# A helical minibinder on the acidic face of a DUF2004 protein

A single lysine stands out on the surface studied here: it is the only basic residue in a patch otherwise rich in glutamate and aspartate. The patch belongs to a DUF2004 domain-containing protein from Clostridium, and the binder is a 72-residue helical minibinder. Every structure and every binding outcome described below is computed, and none has been measured at the bench.

Target sequence: MKKDMILSVLEAEGLSEFDEIEYKKDFLVVDSYYVFDKAEIEAAISFANDNYKAEKDDTWYEEYYFPYLYDIAGDNIQEVLEELSEDEGVNAQLTICEMDIRSSDRCELLIVVSNNDFDMDKVLEDIEK

Starting binder sequence: QLDPETEARLYRAVGNEDLFIELMHQFRREASASFAADPESAPERARLQKRFVDEILRFGRRARRELRRERA

A model of the two together, with the target as the first chain:
Amino acid sequence: MKKDMILSVLEAEGLSEFDEIEYKKDFLVVDSYYVFDKAEIEAAISFANDNYKAEKDDTWYEEYYFPYLYDIAGDNIQEVLEELSEDEGVNAQLTICEMDIRSSDRCELLIVVSNNDFDMDKVLEDIEK
Amino acid sequence: QLDPETEARLYRAVGNEDLFIELMHQFRREASASFAADPESAPERARLQKRFVDEILRFGRRARRELRRERA
Repeated sequence: MKKDMILSVLEAEGLSEFDEIEYKKDFLVVDSYYVFDKAEIEAAISFANDNYKAEKDDTWYEEYYFPYLYDIAGDNIQEVLEELSEDEGVNAQLTICEMDIRSSDRCELLIVVSNNDFDMDKVLEDIEK
Repeated sequence: QLDPETEARLYRAVGNEDLFIELMHQFRREASASFAADPESAPERARLQKRFVDEILRFGRRARRELRRERA
């Protein structure tokens, strides 16, 4: 598995601040940030305002703004992971970490790539230890 | 999935982020106007509008990365 090439592809697609987590041989486990551009933020704001007419509060963020951004980040990176899987013959999955109002212009992703099949829930459970 | 005329307009704005955002909002408002014309199909058109905005955002992100690469 070509870890440096995989990280370079992810960086080219907009991920940054990679933190590799040790796991098992033949695994790449990285924590990273998807930093939204201004257009993506403005689209999420417009979506939230269109669907929630009350004051901008926790509900505005948690039910409308953040889920919109999760869809953007998830869809974009999932497409990259599918191409990597086809091109390199690997298995790749992501999970999106919950966003925080204090860092509302970016979301944290955990990405797992392996030559082997794996259960994402199992990997997440193992890493917490 | 964007038509060539839409892509050309967006591409001309990609180096000016504020102009790109204004175009995105213009396209978004134009799509919303069609919902008022036929309320019965509004949920389906809302899904299509979101997909259309998603394609605009994807196009803009790729084009801006290319511009940054050229300037580096």

The lysine is K38 of the target, at the start of a helix that also presents A39, E40, E42, A43 and S46. Helix 2 of the binder lies along this stretch. There, binder E17 and D18 face K38, F20 and I21 cover A39, M24 and H25 sit by E42, and R28 reaches S46 and D50. Helix 3 of the binder brings a row of arginines towards target residues Y34, D37, E40, E79 and the loop near E13. Helix 1 makes no steady contact. The starting design is the first reference, and each candidate is compared with the best design so far.

## The K38 edge and the Y34 strand

The first candidate carries E17G + R61N, and its predicted binding is far weaker, so the reference stands. In the reference, the E17 side chain hydrogen-bonds to the backbone of target K38 and rests against that residue. On helix 3, R61 contacts target Y34, hydrogen-bonds to the V35 backbone and forms a salt bridge with E40. The model gives no trustworthy placement for G17 or N61. Both mutations remove a charge, which probably costs contacts on this charged surface, though the pair cannot be separated.

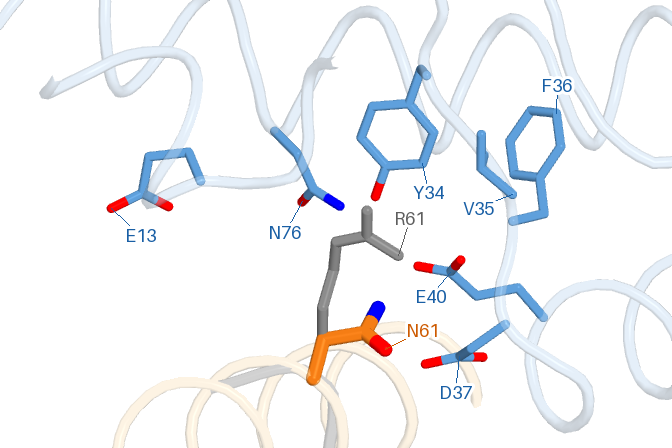
Close-up of R61N laid onto the earlier design's pose, with the old side chain in gray, the new one in orange and target residues including Y34, V35 and E40 in blue. In every panel, a dashed line is a polar contact in that particular model; the discussion ignores those that don't recur across predictions.

The next candidate, I21Y, is much less likely to bind, by the model, and is not kept. I21 sits mid-helix 2 and covers target K38, A39 and E42 with a compact greasy side chain. Y21 has no reliable modelled pose. A likely reason is size: tyrosine is bulkier than isoleucine, and also carries a polar hydroxyl.

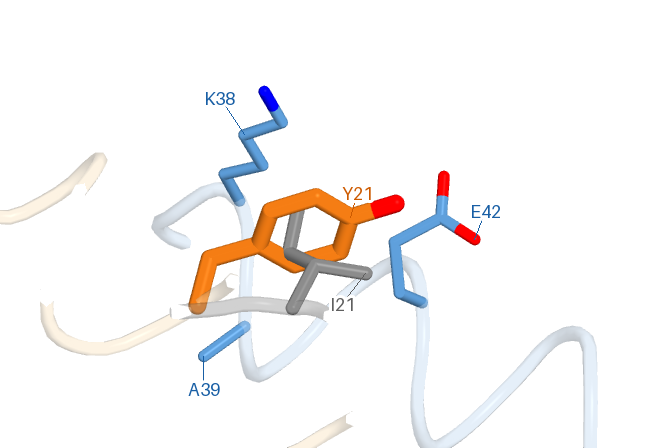
Close-up of I21Y beside target residues K38, A39 and E42.

## Position 25, between E42 and S46

H25M + P39G is favored by the calculation and becomes the new reference. H25 touches only E42 of the target, whereas M25 reaches both E42 and S46. P39 lies in a binder loop away from the target, as does G39. Some neighboring contacts disappear: M24 no longer rests on E42 or A43, nor L57 on A43. Methionine's longer nonpolar chain may explain the wider reach, but a contribution from P39G cannot be excluded.

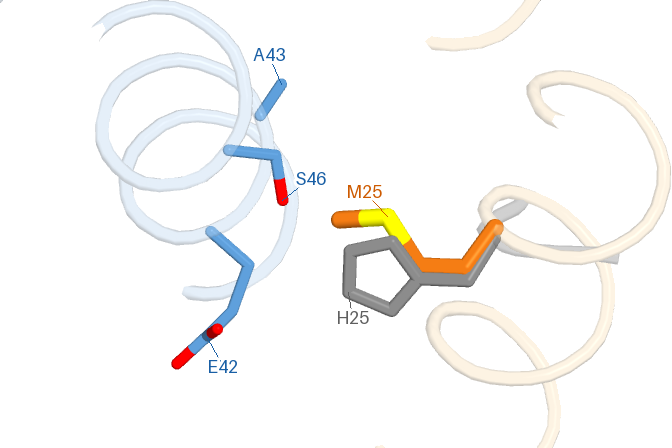
Close-up of H25M beside target residues E42, A43 and S46.

On that background, M25F + L67R again ranks higher than the reference, and both mutations are carried forward. F25 keeps the contacts with E42 and S46 and adds A43, while nearby R28 exchanges packing against S46 for a hydrogen bond to it. Position 67, on helix 3, has no steady target contact before or after. The larger aromatic surface of phenylalanine plausibly helps cover this stretch, although the share due to L67R is unknown.

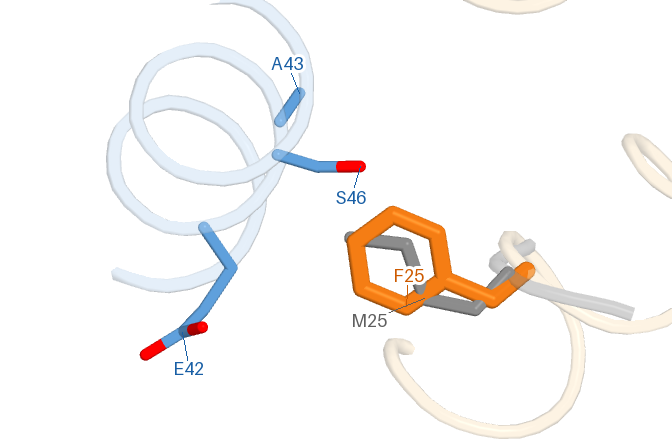
Close-up of M25F beside target residues E42, A43 and S46.

## Back to K38 and A39

For E17F + V53A, the computed result is strongly unfavorable, and the reference is unchanged. E17 now rests against target K38, and V53 on helix 3 only grazes A43 and Y68. Neither replacement is placed with confidence. Phenylalanine offers bulk but no negative charge to complement K38, a probable drawback; the effect of V53A remains unresolved.

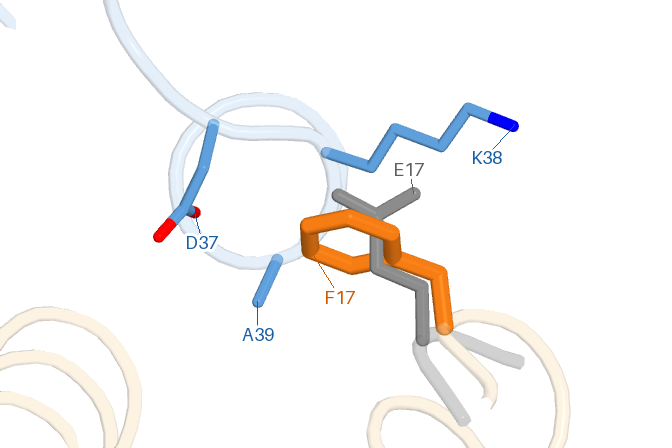
Close-up of E17F beside target residues D37, K38 and A39.

F20L + R62N ranks far lower and is set aside. F20 covers target A39 from helix 2, and R62 on helix 3 forms a salt bridge with E79. No dependable contacts are modelled for L20 or N62. Leucine is smaller than phenylalanine and lacks its ring, while asparagine loses the arginine's charge; either change could matter.

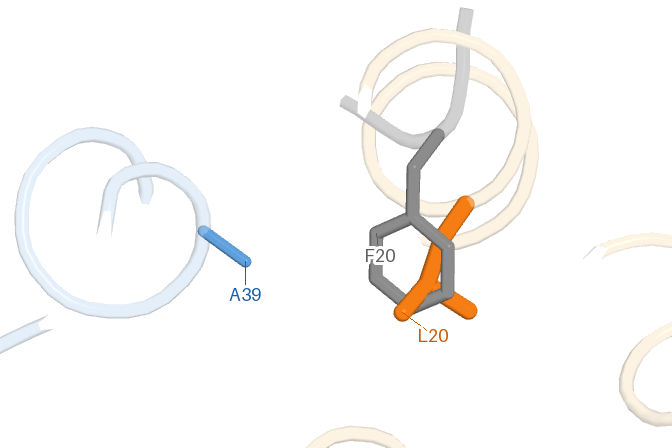
Close-up of F20L beside target residue A39.

## Away from the contact surface

V14A + R71A leaves predicted binding about the same, and the reference is retained. V14 is on helix 1 and R71 near the end of helix 3; neither has a steady target contact, and nor do their alanine replacements. The lack of contact fits the lack of effect.

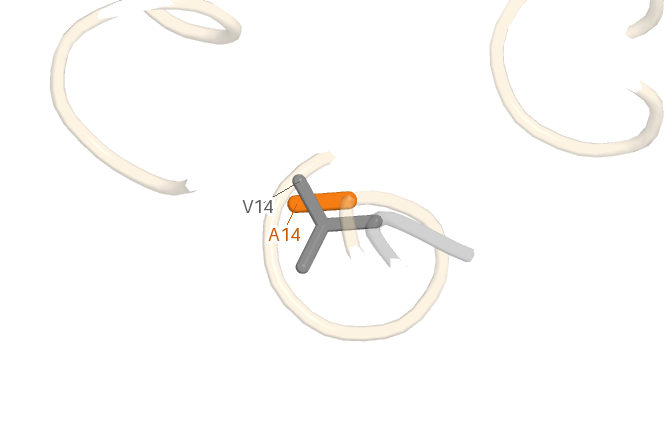
Close-up of V14A, with no target residue close enough to be drawn.

## M24 and the flanking charges

M24A + R64E is heavily disfavored by the calculation, so neither mutation is kept. M24 rests on target A39, and R64 on helix 3 forms a salt bridge with D37. Neither new side chain has a settled pose. Alanine leaves less nonpolar surface, and glutamate sets a negative charge where D37 is already negative. Both are reasonable suspects, and the candidate does not tell them apart.

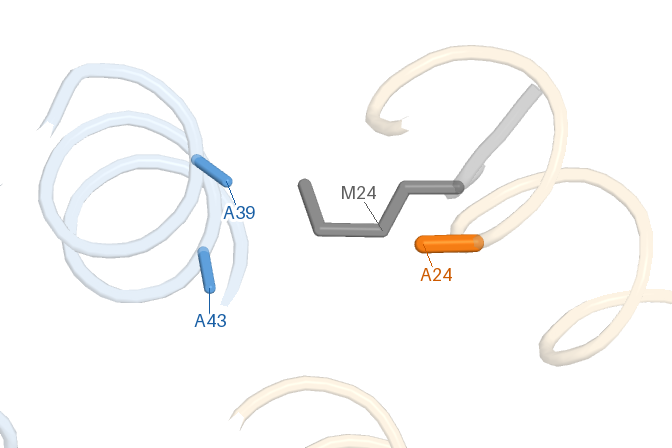
Close-up of M24A beside target residues A39 and A43.

R28K + R58K is computed to be neither better nor worse to any clear degree, and the arginines remain in the reference. K28 keeps the hydrogen bond to target S46 and gains a salt bridge with D50. K58 keeps the salt bridge with E79 but loses the hydrogen bond to N76. M24 also picks up A43. Keeping the positive charge at both positions probably accounts for the tolerance.

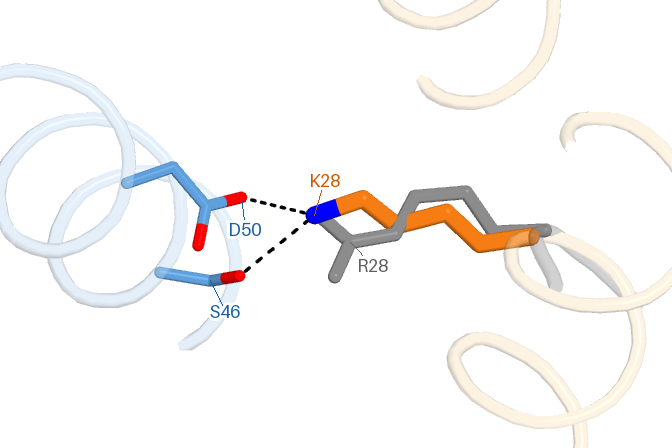
Close-up of R28K beside target residues S46 and D50.

## Helix 3 between Y34 and E13

R61I + R65K gives weaker predicted binding and is not adopted. R61 contacts target Y34 and pairs with E40, whereas I61 comes only loosely near Y34, D37, E40 and N76. R65 hydrogen-bonds to the backbone of A12, rests on A12 and E13, and forms a salt bridge with E13; K65 keeps only the salt bridge. M24 gains contact with A43, which does not offset the losses. Isoleucine cannot replace arginine's charge opposite E40, a likely part of the cost.

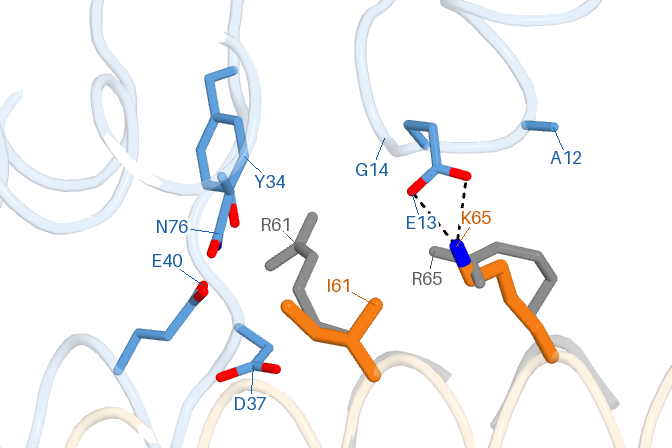
Close-up of R61I and R65K beside target residues including A12, E13, Y34 and E40.

M24Q + R58N is far less likely to bind, by the model, and the reference stays in place. M24 rests on target A39, while R58 hydrogen-bonds to N76 and pairs with E79. The model finds no confident position for Q24 or N58. Glutamine brings polarity to a nonpolar contact, and asparagine drops a positive charge that K58 preserved. The separate costs are not known.

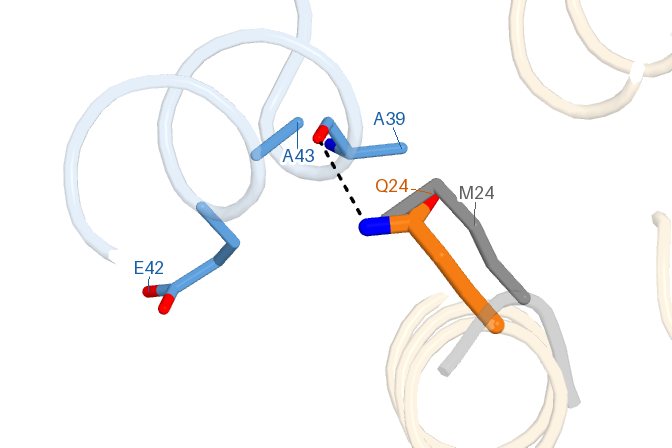
Close-up of M24Q beside target residues A39, E42 and A43.

R62K, tested alone, ranks level with the reference and is not carried forward. R62 forms a salt bridge with target E79, while K62 holds no steady contact; M24 gains A43. The E79 pairing at this position therefore seems dispensable, at least when a positive charge remains. That makes F20L the stronger suspect in the earlier pair with R62N, without proving it.

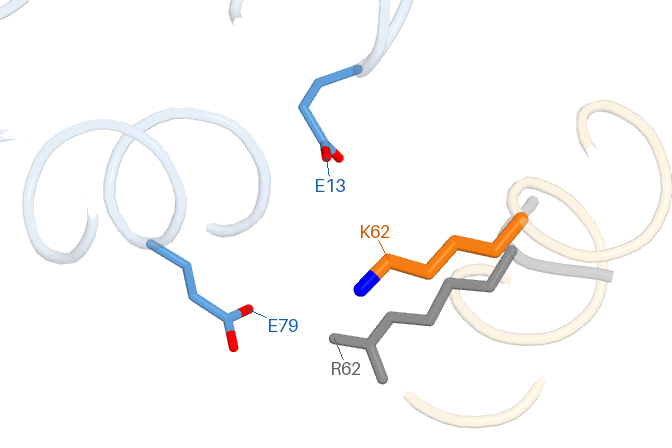
Close-up of R62K beside target residues E13 and E79.

## Distant sites, then K38 and Y68

E7R + A33E is computed to bind about as well as the reference, which is kept. E7 on helix 1 and A33 on helix 2 are clear of the target, and so are R7 and E33. The only listed change is a contact between M24 and target A43, which has also appeared in candidates without any gain.

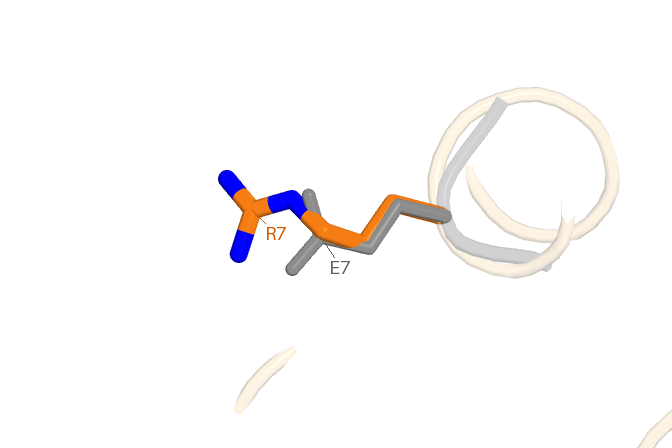
Close-up of E7R, with no target residue close enough to be drawn.

E17R, a single mutation, is predicted to bind far more weakly, and E17 remains. The glutamate rests against target K38; the arginine merely skims it. Two positive charges would tend to repel here, and this candidate ties the loss to position 17 alone.

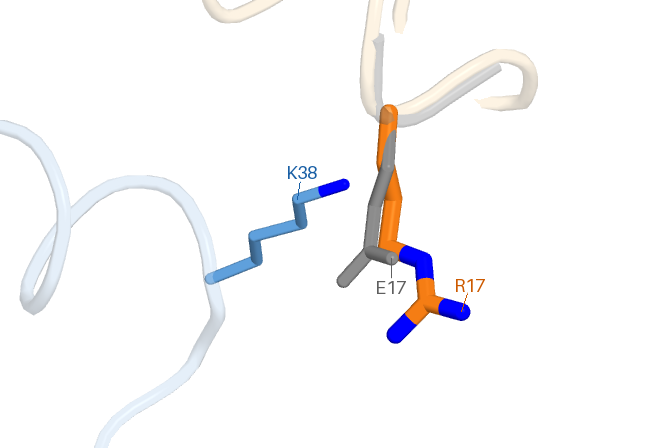
Close-up of E17R beside target residue K38.

E17Q + K50E is computed to be unfavorable and is not kept. Q17 still rests on target K38, but without a negative charge. On helix 3, K50 contacts Y68, while E50 shifts to F47. The close approach of binder D54 to like-charged D75 is relieved, and R65 loses its packing on A12. Another negative charge on an acidic surface is a plausible handicap, though Q17 may share the blame.

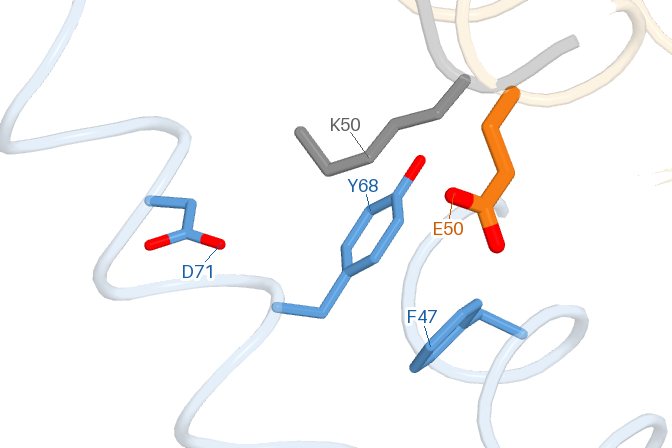
Close-up of K50E beside target residues F47, Y68 and D71.

## The loop at E13 and G14

R65L is predicted to strengthen binding and becomes the reference. R65 hydrogen-bonds to the backbone of target A12, rests on A12 and E13, and pairs with E13. L65 instead packs against E13 and G14, while R69 takes up a hydrogen bond to the A12 backbone and M24 gains A43. The nonpolar leucine may suit close packing here, but the contacts alone do not fully explain why losing a salt bridge helps.

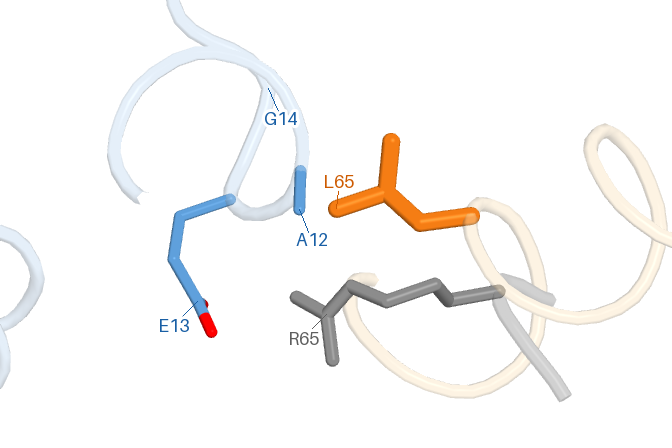
Close-up of R65L beside target residues A12, E13 and G14.

## The resulting interface

The best design overall is this R65L candidate, which differs from the start by H25F, P39G, R65L and L67R. It ranks far above the starting design, and its interface is modelled with confidence.

Best binder sequence: QLDPETEARLYRAVGNEDLFIELMFQFRREASASFAADGESAPERARLQKRFVDEILRFGRRARLERRRERA

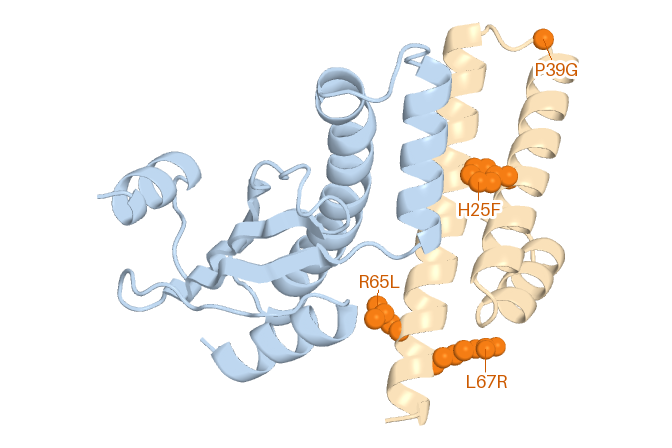
The whole complex, with the target in pale blue, the binder in pale orange and the side chains that differ from the start as orange spheres.

## What this target wants from a binder

At the K38 edge, the predictions favor a negative charge. Binder E17 is the clearest case: arginine alone is strongly disfavored, and glycine, phenylalanine and glutamine all appear in weaker pairs. Along A39, E42, A43 and S46, they favor a well-fitted nonpolar strip. I21 should not become tyrosine; M24 and F20 are best kept, with the caution that their replacements were tested only in pairs. At position 25, phenylalanine follows methionine and histidine in rising order, although each step included a second mutation away from the target.

Helix 3 should remain largely basic towards the acidic surface. R61 appears important beside Y34 and E40, while lysine is tolerated at 28 and 58 together, and at 62 alone. Negative charges at 50 and 64 are best avoided, again with the doubt of paired tests. The rule has a limit at 65, where leucine alone improves on arginine beside E13 and G14. Positions 7, 14, 33 and 71, away from the contact surface, offer little leverage in the pairs tried.